# Designing a minibinder against a HIT domain protein

The target is a HIT domain-containing protein from Gammaproteobacteria, and the sequence shown may be just one domain of it. The site spans helical surfaces and neighbouring strands and loops.

Target sequence: MSVAGGFALDPRLAADSVAVADGPLSQLRLVDDTRFRWLVLVPRLPEAVEWIDLDGDHQRLLLAELNLAGRLLRAWGPVHKLNIGALGNVVRQLHVHVVAREEGDAAWPAPVWGVGKMQRYGAAEREALVARLRALLSTLSPE

Starting minibinder, 63 residues: MREVTEEEYEKMTFKERVDLMVDNSPAETGGKADPAFVKAVKEYFMSEHRKRNGERNGNRRRR

Folding the sequences together gives this model.
Amino acid sequence: MSVAGGFALDPRLAADSVAVADGPLSQLRLVDDTRFRWLVLVPRLPEAVEWIDLDGDHQRLLLAELNLAGRLLRAWGPVHKLNIGALGNVVRQLHVHVVAREEGDAAWPAPVWGVGKMQRYGAAEREALVARLRALLSTLSPE
Amino acid sequence: MREVTEEEYEKMTFKERVDLMVDNSPAETGGKADPAFVKAVKEYFMSEHRKRNGERNGNRRRR
């Protein structure tokens, strides 16, 4: 939990993801599901629910972070298409998914939300992947 | 947190405005942002700015 009156990550997001890196606005997190290369950005704004309610600077920062998350997925592996979405019917805290899709992946051609059973990374594999993602992130060039 | 007047902001270069926005962000003011990620975000804005300014090789600069 963050400081009192400040940002606190929703427990359900914390349970289903692991921290990768902190950007100017958002936590970048790896969704703990080996079936997909799946990142999520969670703006560190108390009580944020919808991106349209963010002020202009926060919206611009979020867009920059989304762009970089997509580029990170491309550096991580093959991308037929990116799926980007902010849902939140159950977890209302604002979070934006960025998912690399490949033809024939576990949910193809359907969205990944609610499909099948999450297959968590092993602890060592997860730790190594986070380290790799941080290294890739630090070497990305803007396009 | 750095505050500037509207007049000061209007005189800033694009780079200065990006630095202000990023350095005043929630994570930077809280001391939590990853320096590499912050750098990548600043570079994203500067790269996009350069693309707009150089996109039409000379022909758009005067039009």

The binder's second helix lies against target Pro24 and the stretch from Asp57 to Leu61. Its third helix crosses target Ala64 and Leu68 and runs toward Pro142.

Nothing here has been assayed: structures and effects on binding are all predictions from a model. Each round makes one substitution in the reference, the best binder so far, and compares the two.

## Round 1: Tyr44Met

Binder Tyr44, in the third helix, rests against target Ala64 and Asn67. With Tyr44Met, is predicted binding tightened or loosened?

Seemingly neither. Methionine keeps both contacts and adds target Leu68, suggesting that the aromatic ring is dispensable here. The starting design remains the reference.

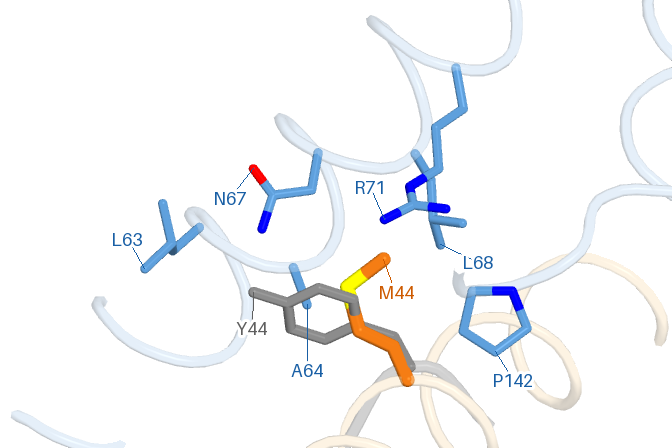
Tyr44Met, with the old side chain in gray, the new one in orange and target residues, including Ala64, Asn67 and Leu68, in blue. The close-ups each come from a single predicted structure, whose polar contacts are dashed; the discussion ignores those that don't recur across predictions.

## Round 2: Ala40Lys

Binder Ala40, in the third helix, touches target Leu68. If the budget covers only predicted improvements, does Ala40Lys qualify?

It qualifies; computed binding goes up. Lysine keeps that contact, reaches target Ser138, Thr139 and Leu140, and hydrogen-bonds to the backbones of Ser138 and Leu140. The longer side chain probably covers surface that alanine cannot reach, though contacts also shift elsewhere, with binder Thr29 now engaging target Arg44. This variant becomes the reference.

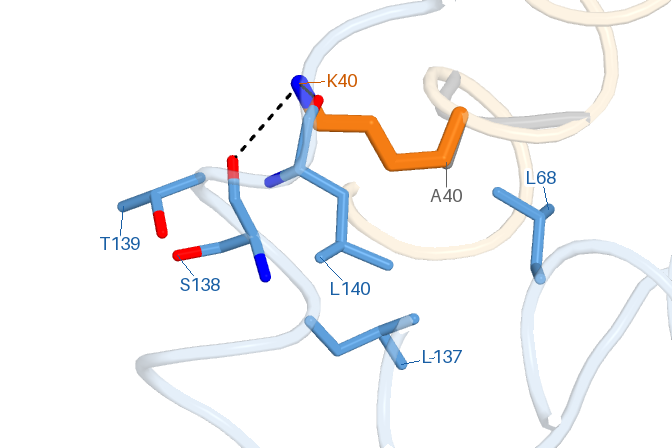
Ala40Lys beside target Leu68, Ser138, Thr139 and Leu140.

## Round 3: Phe45Asn

Binder Phe45, in the third helix, lies against target Arg60, Leu61 and Ala64. How is modelled binding affected by Phe45Asn?

Negatively, and by a wide margin. The variant cannot be reliably placed on the target, so its contacts are unknown. A small polar amide is presumably a poor cover for this largely nonpolar patch. Phe45 stays.

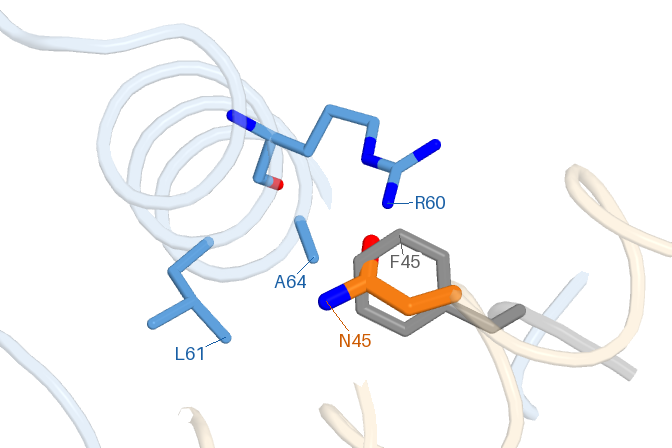
Phe45Asn with target Arg60, Leu61 and Ala64.

## Round 4: Met21Gln

Binder Met21, in the second helix, touches target Asp57 and Leu61. Is Met21Gln expected to bind better or worse than the reference?

Worse. Glutamine stays against target Asp57 and hydrogen-bonds to its backbone, but loses Leu61. The new bond apparently does not repay the lost hydrophobic packing, and methionine is kept.

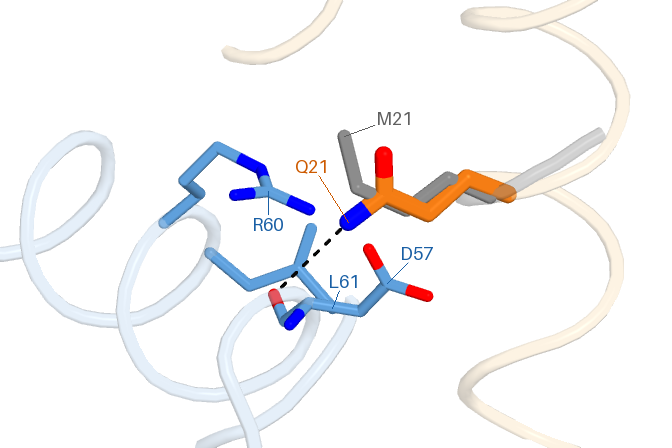
Met21Gln near target Asp57, Arg60 and Leu61.

## Round 5: Pro26Ile

Binder Pro26, in the second helix, sits against target Pro24. Is Pro26Ile an order you would regret?

No, it improves predicted binding. Isoleucine touches the same target proline, while binder Glu28 gains a hydrogen bond to target His58 and binder Thr29 a backbone hydrogen bond to target Arg44. Packing on target Pro24 is gained by binder Val38 and lost by binder Ser25. Proline restricts the backbone and lacks an amide hydrogen, so replacing it may let the helix settle more favorably. The reference now carries Pro26Ile/Ala40Lys.

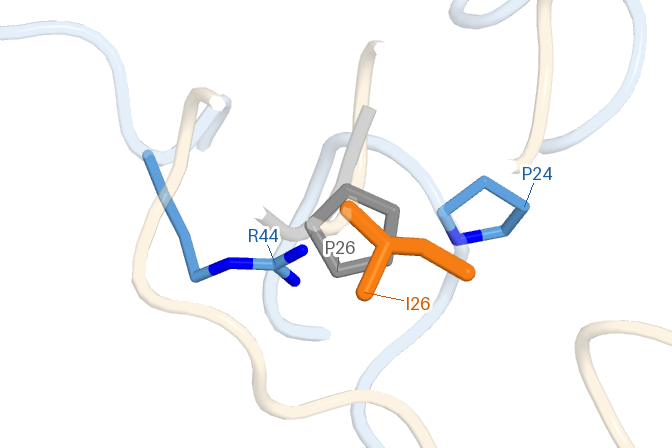
Pro26Ile with target Pro24 and Arg44.

## Round 6: Met21Lys

In this reference, binder Met21 contacts target Asp57, Arg60 and Leu61. Does Met21Lys tighten or loosen computed binding?

Neither, by the look of it. Lysine gives up target Arg60 and Leu61 but forms a salt bridge with Asp57. That charge pairing may offset the lost packing in a way neutral glutamine cannot. Met21 remains.

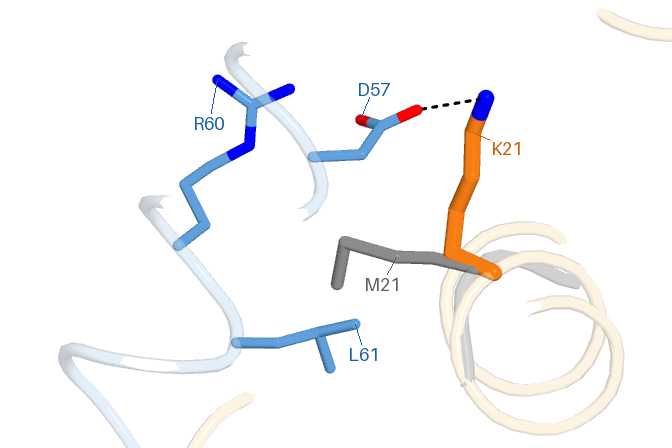
Met21Lys near target Asp57, Arg60 and Leu61.

## Round 7: Phe37Glu

Binder Phe37, in the third helix, nestles among target Ala21, Asp22, Gly23, Leu28, Glu65, Leu68 and Leu137. Does Phe37Glu earn a place in a budget reserved for gains?

It does not; predicted binding falls sharply. Glutamate touches only target Asp22 and Leu137, and binder Asp34 loses its salt bridge to target Arg134. The likely cost is twofold: a leucine-lined pocket is left poorly filled, and a negative charge sits near acidic residues. Phe37 is retained.

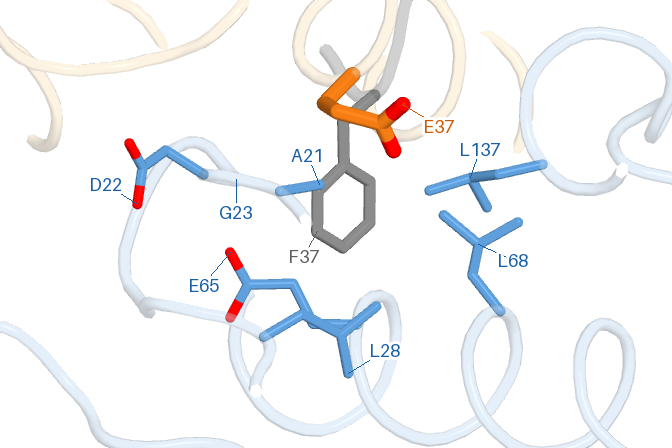
Phe37Glu among target residues including Asp22, Leu28, Glu65, Leu68 and Leu137.

## Round 8: Lys32Arg

Binder Lys32, in the loop between the second and third helices, makes a backbone hydrogen bond to target Arg44. How does Lys32Arg affect expected binding?

Hardly at all. Arginine only grazes target Asp22, Gly23 and Arg44, so trading one positive side chain for another probably matters little. A salt bridge appears between binder Lys51 and target Glu143 without evident benefit. The reference stands.

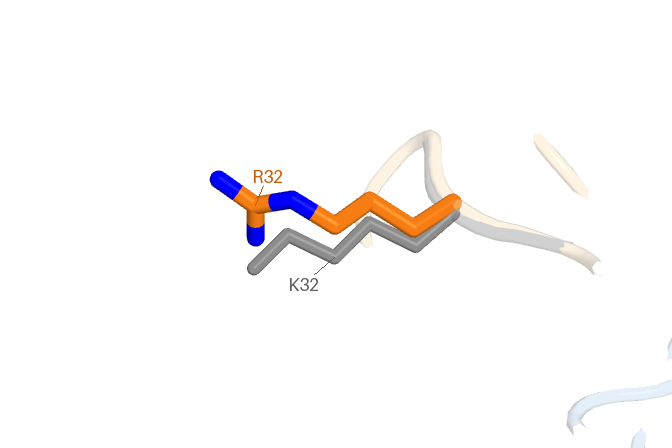
Lys32Arg, with no target residue close enough to be drawn.

## Round 9: Phe37Lys

Binder Phe37 fills the pocket lined by target Leu28, Leu68 and Leu137, beside Asp22 and Glu65. Is Phe37Lys predicted to bind better or worse than the reference?

Far worse, and no dependable bound arrangement emerges. Since both charges fare badly, the pocket seems to need nonpolar bulk more than a partner for its acids. Phenylalanine stays.

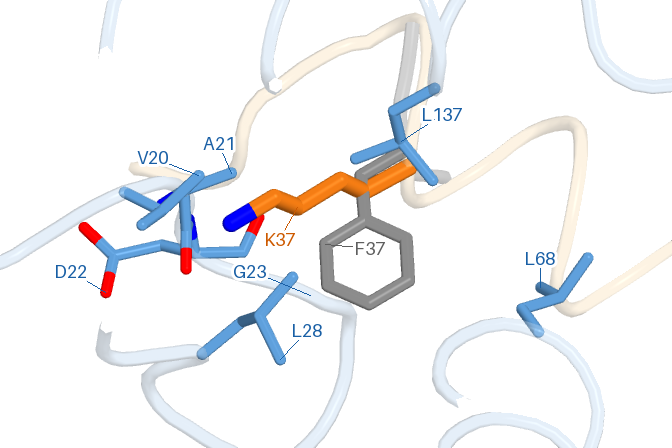
Phe37Lys laid onto the reference's pose, with target residues including Asp22, Leu28, Leu68 and Leu137.

## Round 10: Ala33Tyr

Binder Ala33, in the loop, brushes target Asp22, Gly23 and Pro24. Would you regret ordering Ala33Tyr?

Not really; modelled binding is about the same. Tyrosine makes only glancing contact with target Asp22 and Gly23, so its ring seems to find little to pack against. Alanine is kept.

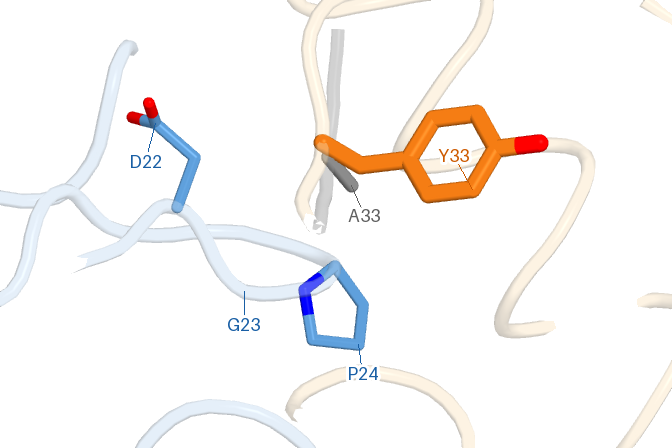
Ala33Tyr beside target Asp22, Gly23 and Pro24.

## Round 11: Thr29Val

Binder Thr29, in the second helix, leans on target Arg44 and hydrogen-bonds to it through both backbone and side chain. With Thr29Val, is predicted binding tighter or looser?

Seemingly neither. Valine, similar in shape but without a hydroxyl, keeps the packing while the hydrogen bonds disappear. Those bonds may be worth little because water competes for them. Thr29 stays.

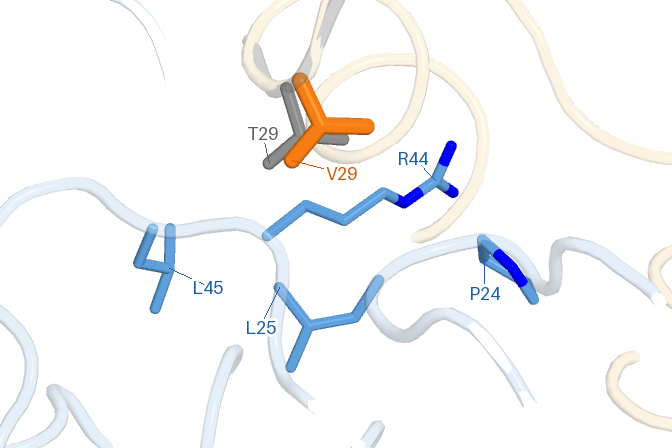
Thr29Val with target Pro24, Leu25, Arg44 and Leu45.

## Round 12: Ser47Tyr

Binder Ser47, in the third helix, hydrogen-bonds to target Glu143 and the backbone of Pro142. If only improvements are funded, does Ser47Tyr qualify?

It does not; computed binding is flat. Tyrosine lies against the same residues, replacing hydrogen bonds with packing in what looks like an even trade. Serine remains.

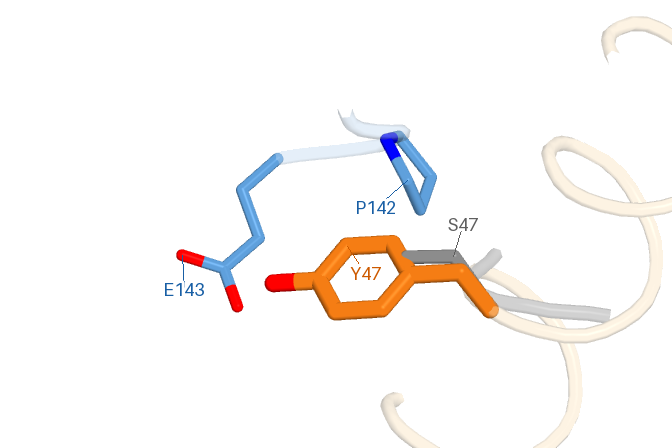
Ser47Tyr beside target Pro142 and Glu143.

## Round 13: Phe45Trp

Binder Phe45 covers target Arg60, Leu61 and Ala64. How is predicted binding affected by Phe45Trp?

Very little. Tryptophan contacts target Arg60, Leu63 and Ala64 and hydrogen-bonds to the Arg60 backbone. Set beside the asparagine result, this suggests that a large, mostly nonpolar face matters and that either ring supplies one. The reference keeps Phe45.

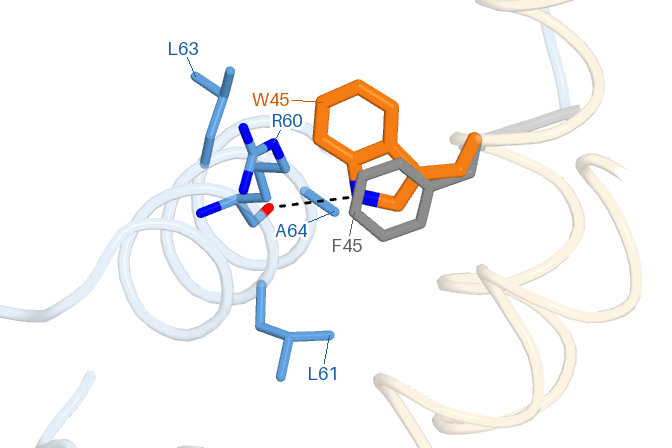
Phe45Trp with target Arg60, Leu61, Leu63 and Ala64.

## Round 14: Lys40Phe

Binder Lys40 touches target Leu68, Ser138, Thr139 and Leu140, and hydrogen-bonds to the Leu140 backbone. Is Lys40Phe expected to bind better or worse than the reference?

Neither; about the same. Phenylalanine keeps target Leu68 and Leu140 and meets Asn67, Arg71, Ser141 and Pro142. Lysine's advantage over alanine therefore probably owes more to reach than to charge. Lys40 is retained.

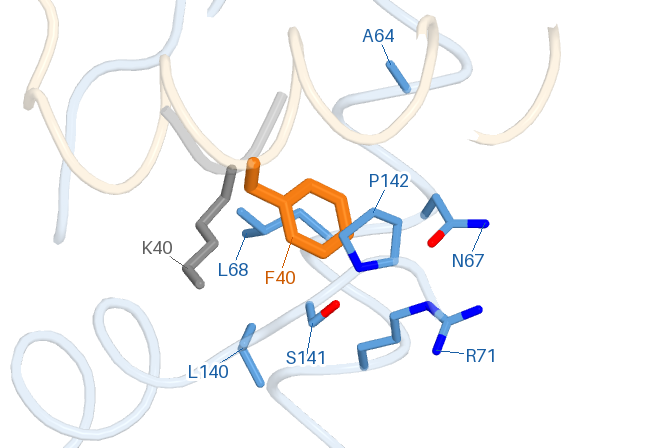
Lys40Phe among target residues including Asn67, Leu68, Arg71, Leu140 and Pro142.

## Round 15: Ala33Ile

Binder Ala33 lies at the fringe of target Asp22, Gly23 and Pro24. Is Ala33Ile a purchase to regret?

Not really; predicted binding holds steady. Isoleucine merely skims target Asp22, Gly23 and Arg44, while nearby hydrogen bonds rearrange. As with tyrosine, the extra bulk appears to find no pocket. The reference is unchanged.

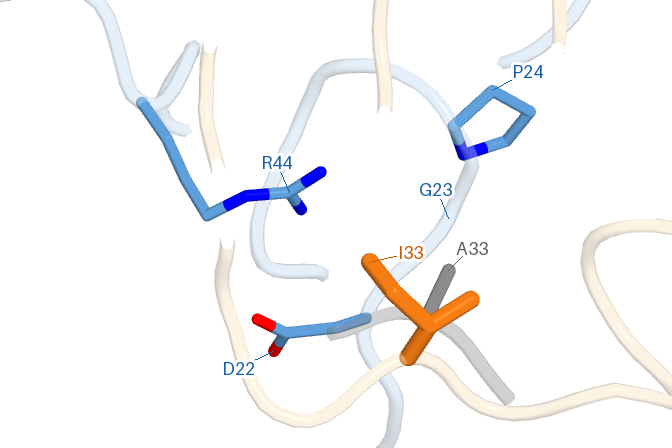
Ala33Ile near target Asp22, Gly23, Pro24 and Arg44.

## Round 16: Asp34Ala

Binder Asp34, in the loop, touches target Ala21, forms a salt bridge with Arg134 and hydrogen-bonds to the backbone of Asp22, whose like charge lies close. Does Asp34Ala tighten or loosen modelled binding?

Apparently neither. Alanine keeps only the backbone-to-backbone bond with target Asp22. Relief of charge repulsion may balance the lost attractions. Asp34 stays.

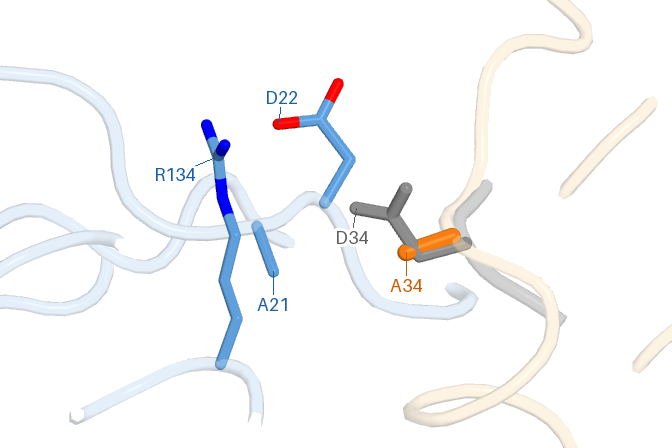
Asp34Ala with target Ala21, Asp22 and Arg134.

## What this target wants from a binder

The best design in the series is Pro26Ile/Ala40Lys, predicted to bind far better than the starting design and with a confidently modelled interface.

Final sequence: MREVTEEEYEKMTFKERVDLMVDNSIAETGGKADPAFVKKVKEYFMSEHRKRNGERNGNRRRR

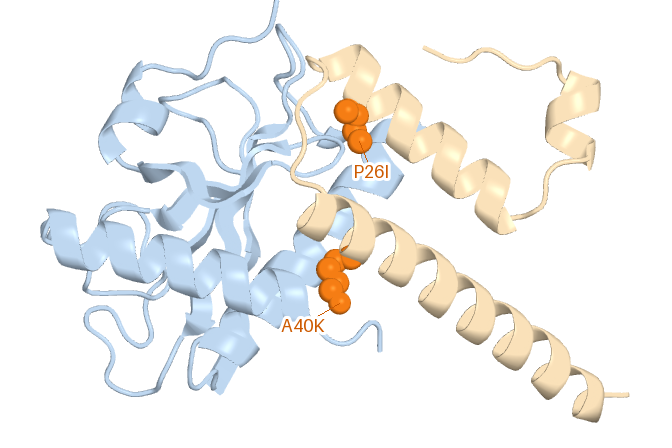
The whole final complex, with the target in pale blue, the binder in pale orange and the Pro26Ile/Ala40Lys side chains as orange spheres.

Above all, the predictions favor large hydrophobic side chains at binder positions 37 and 45. Phe37 fills the pocket formed by target Leu28, Leu68 and Leu137, while phenylalanine or tryptophan at 45 covers target Arg60 and Ala64. They also favor a side chain at 40 long enough to span target Leu68 and Leu140, either lysine or phenylalanine, and isoleucine over proline at 26. Position 21 accepts methionine for packing or lysine for pairing with target Asp57.

The substitutions tried at binder positions 29, 32, 33, 34, 44 and 47 leave predicted binding about level, even where hydrogen bonds or salt bridges change. What the predictions advise against is a charge of either sign at 37, a small polar residue such as asparagine at 45 and, less severely, glutamine at 21.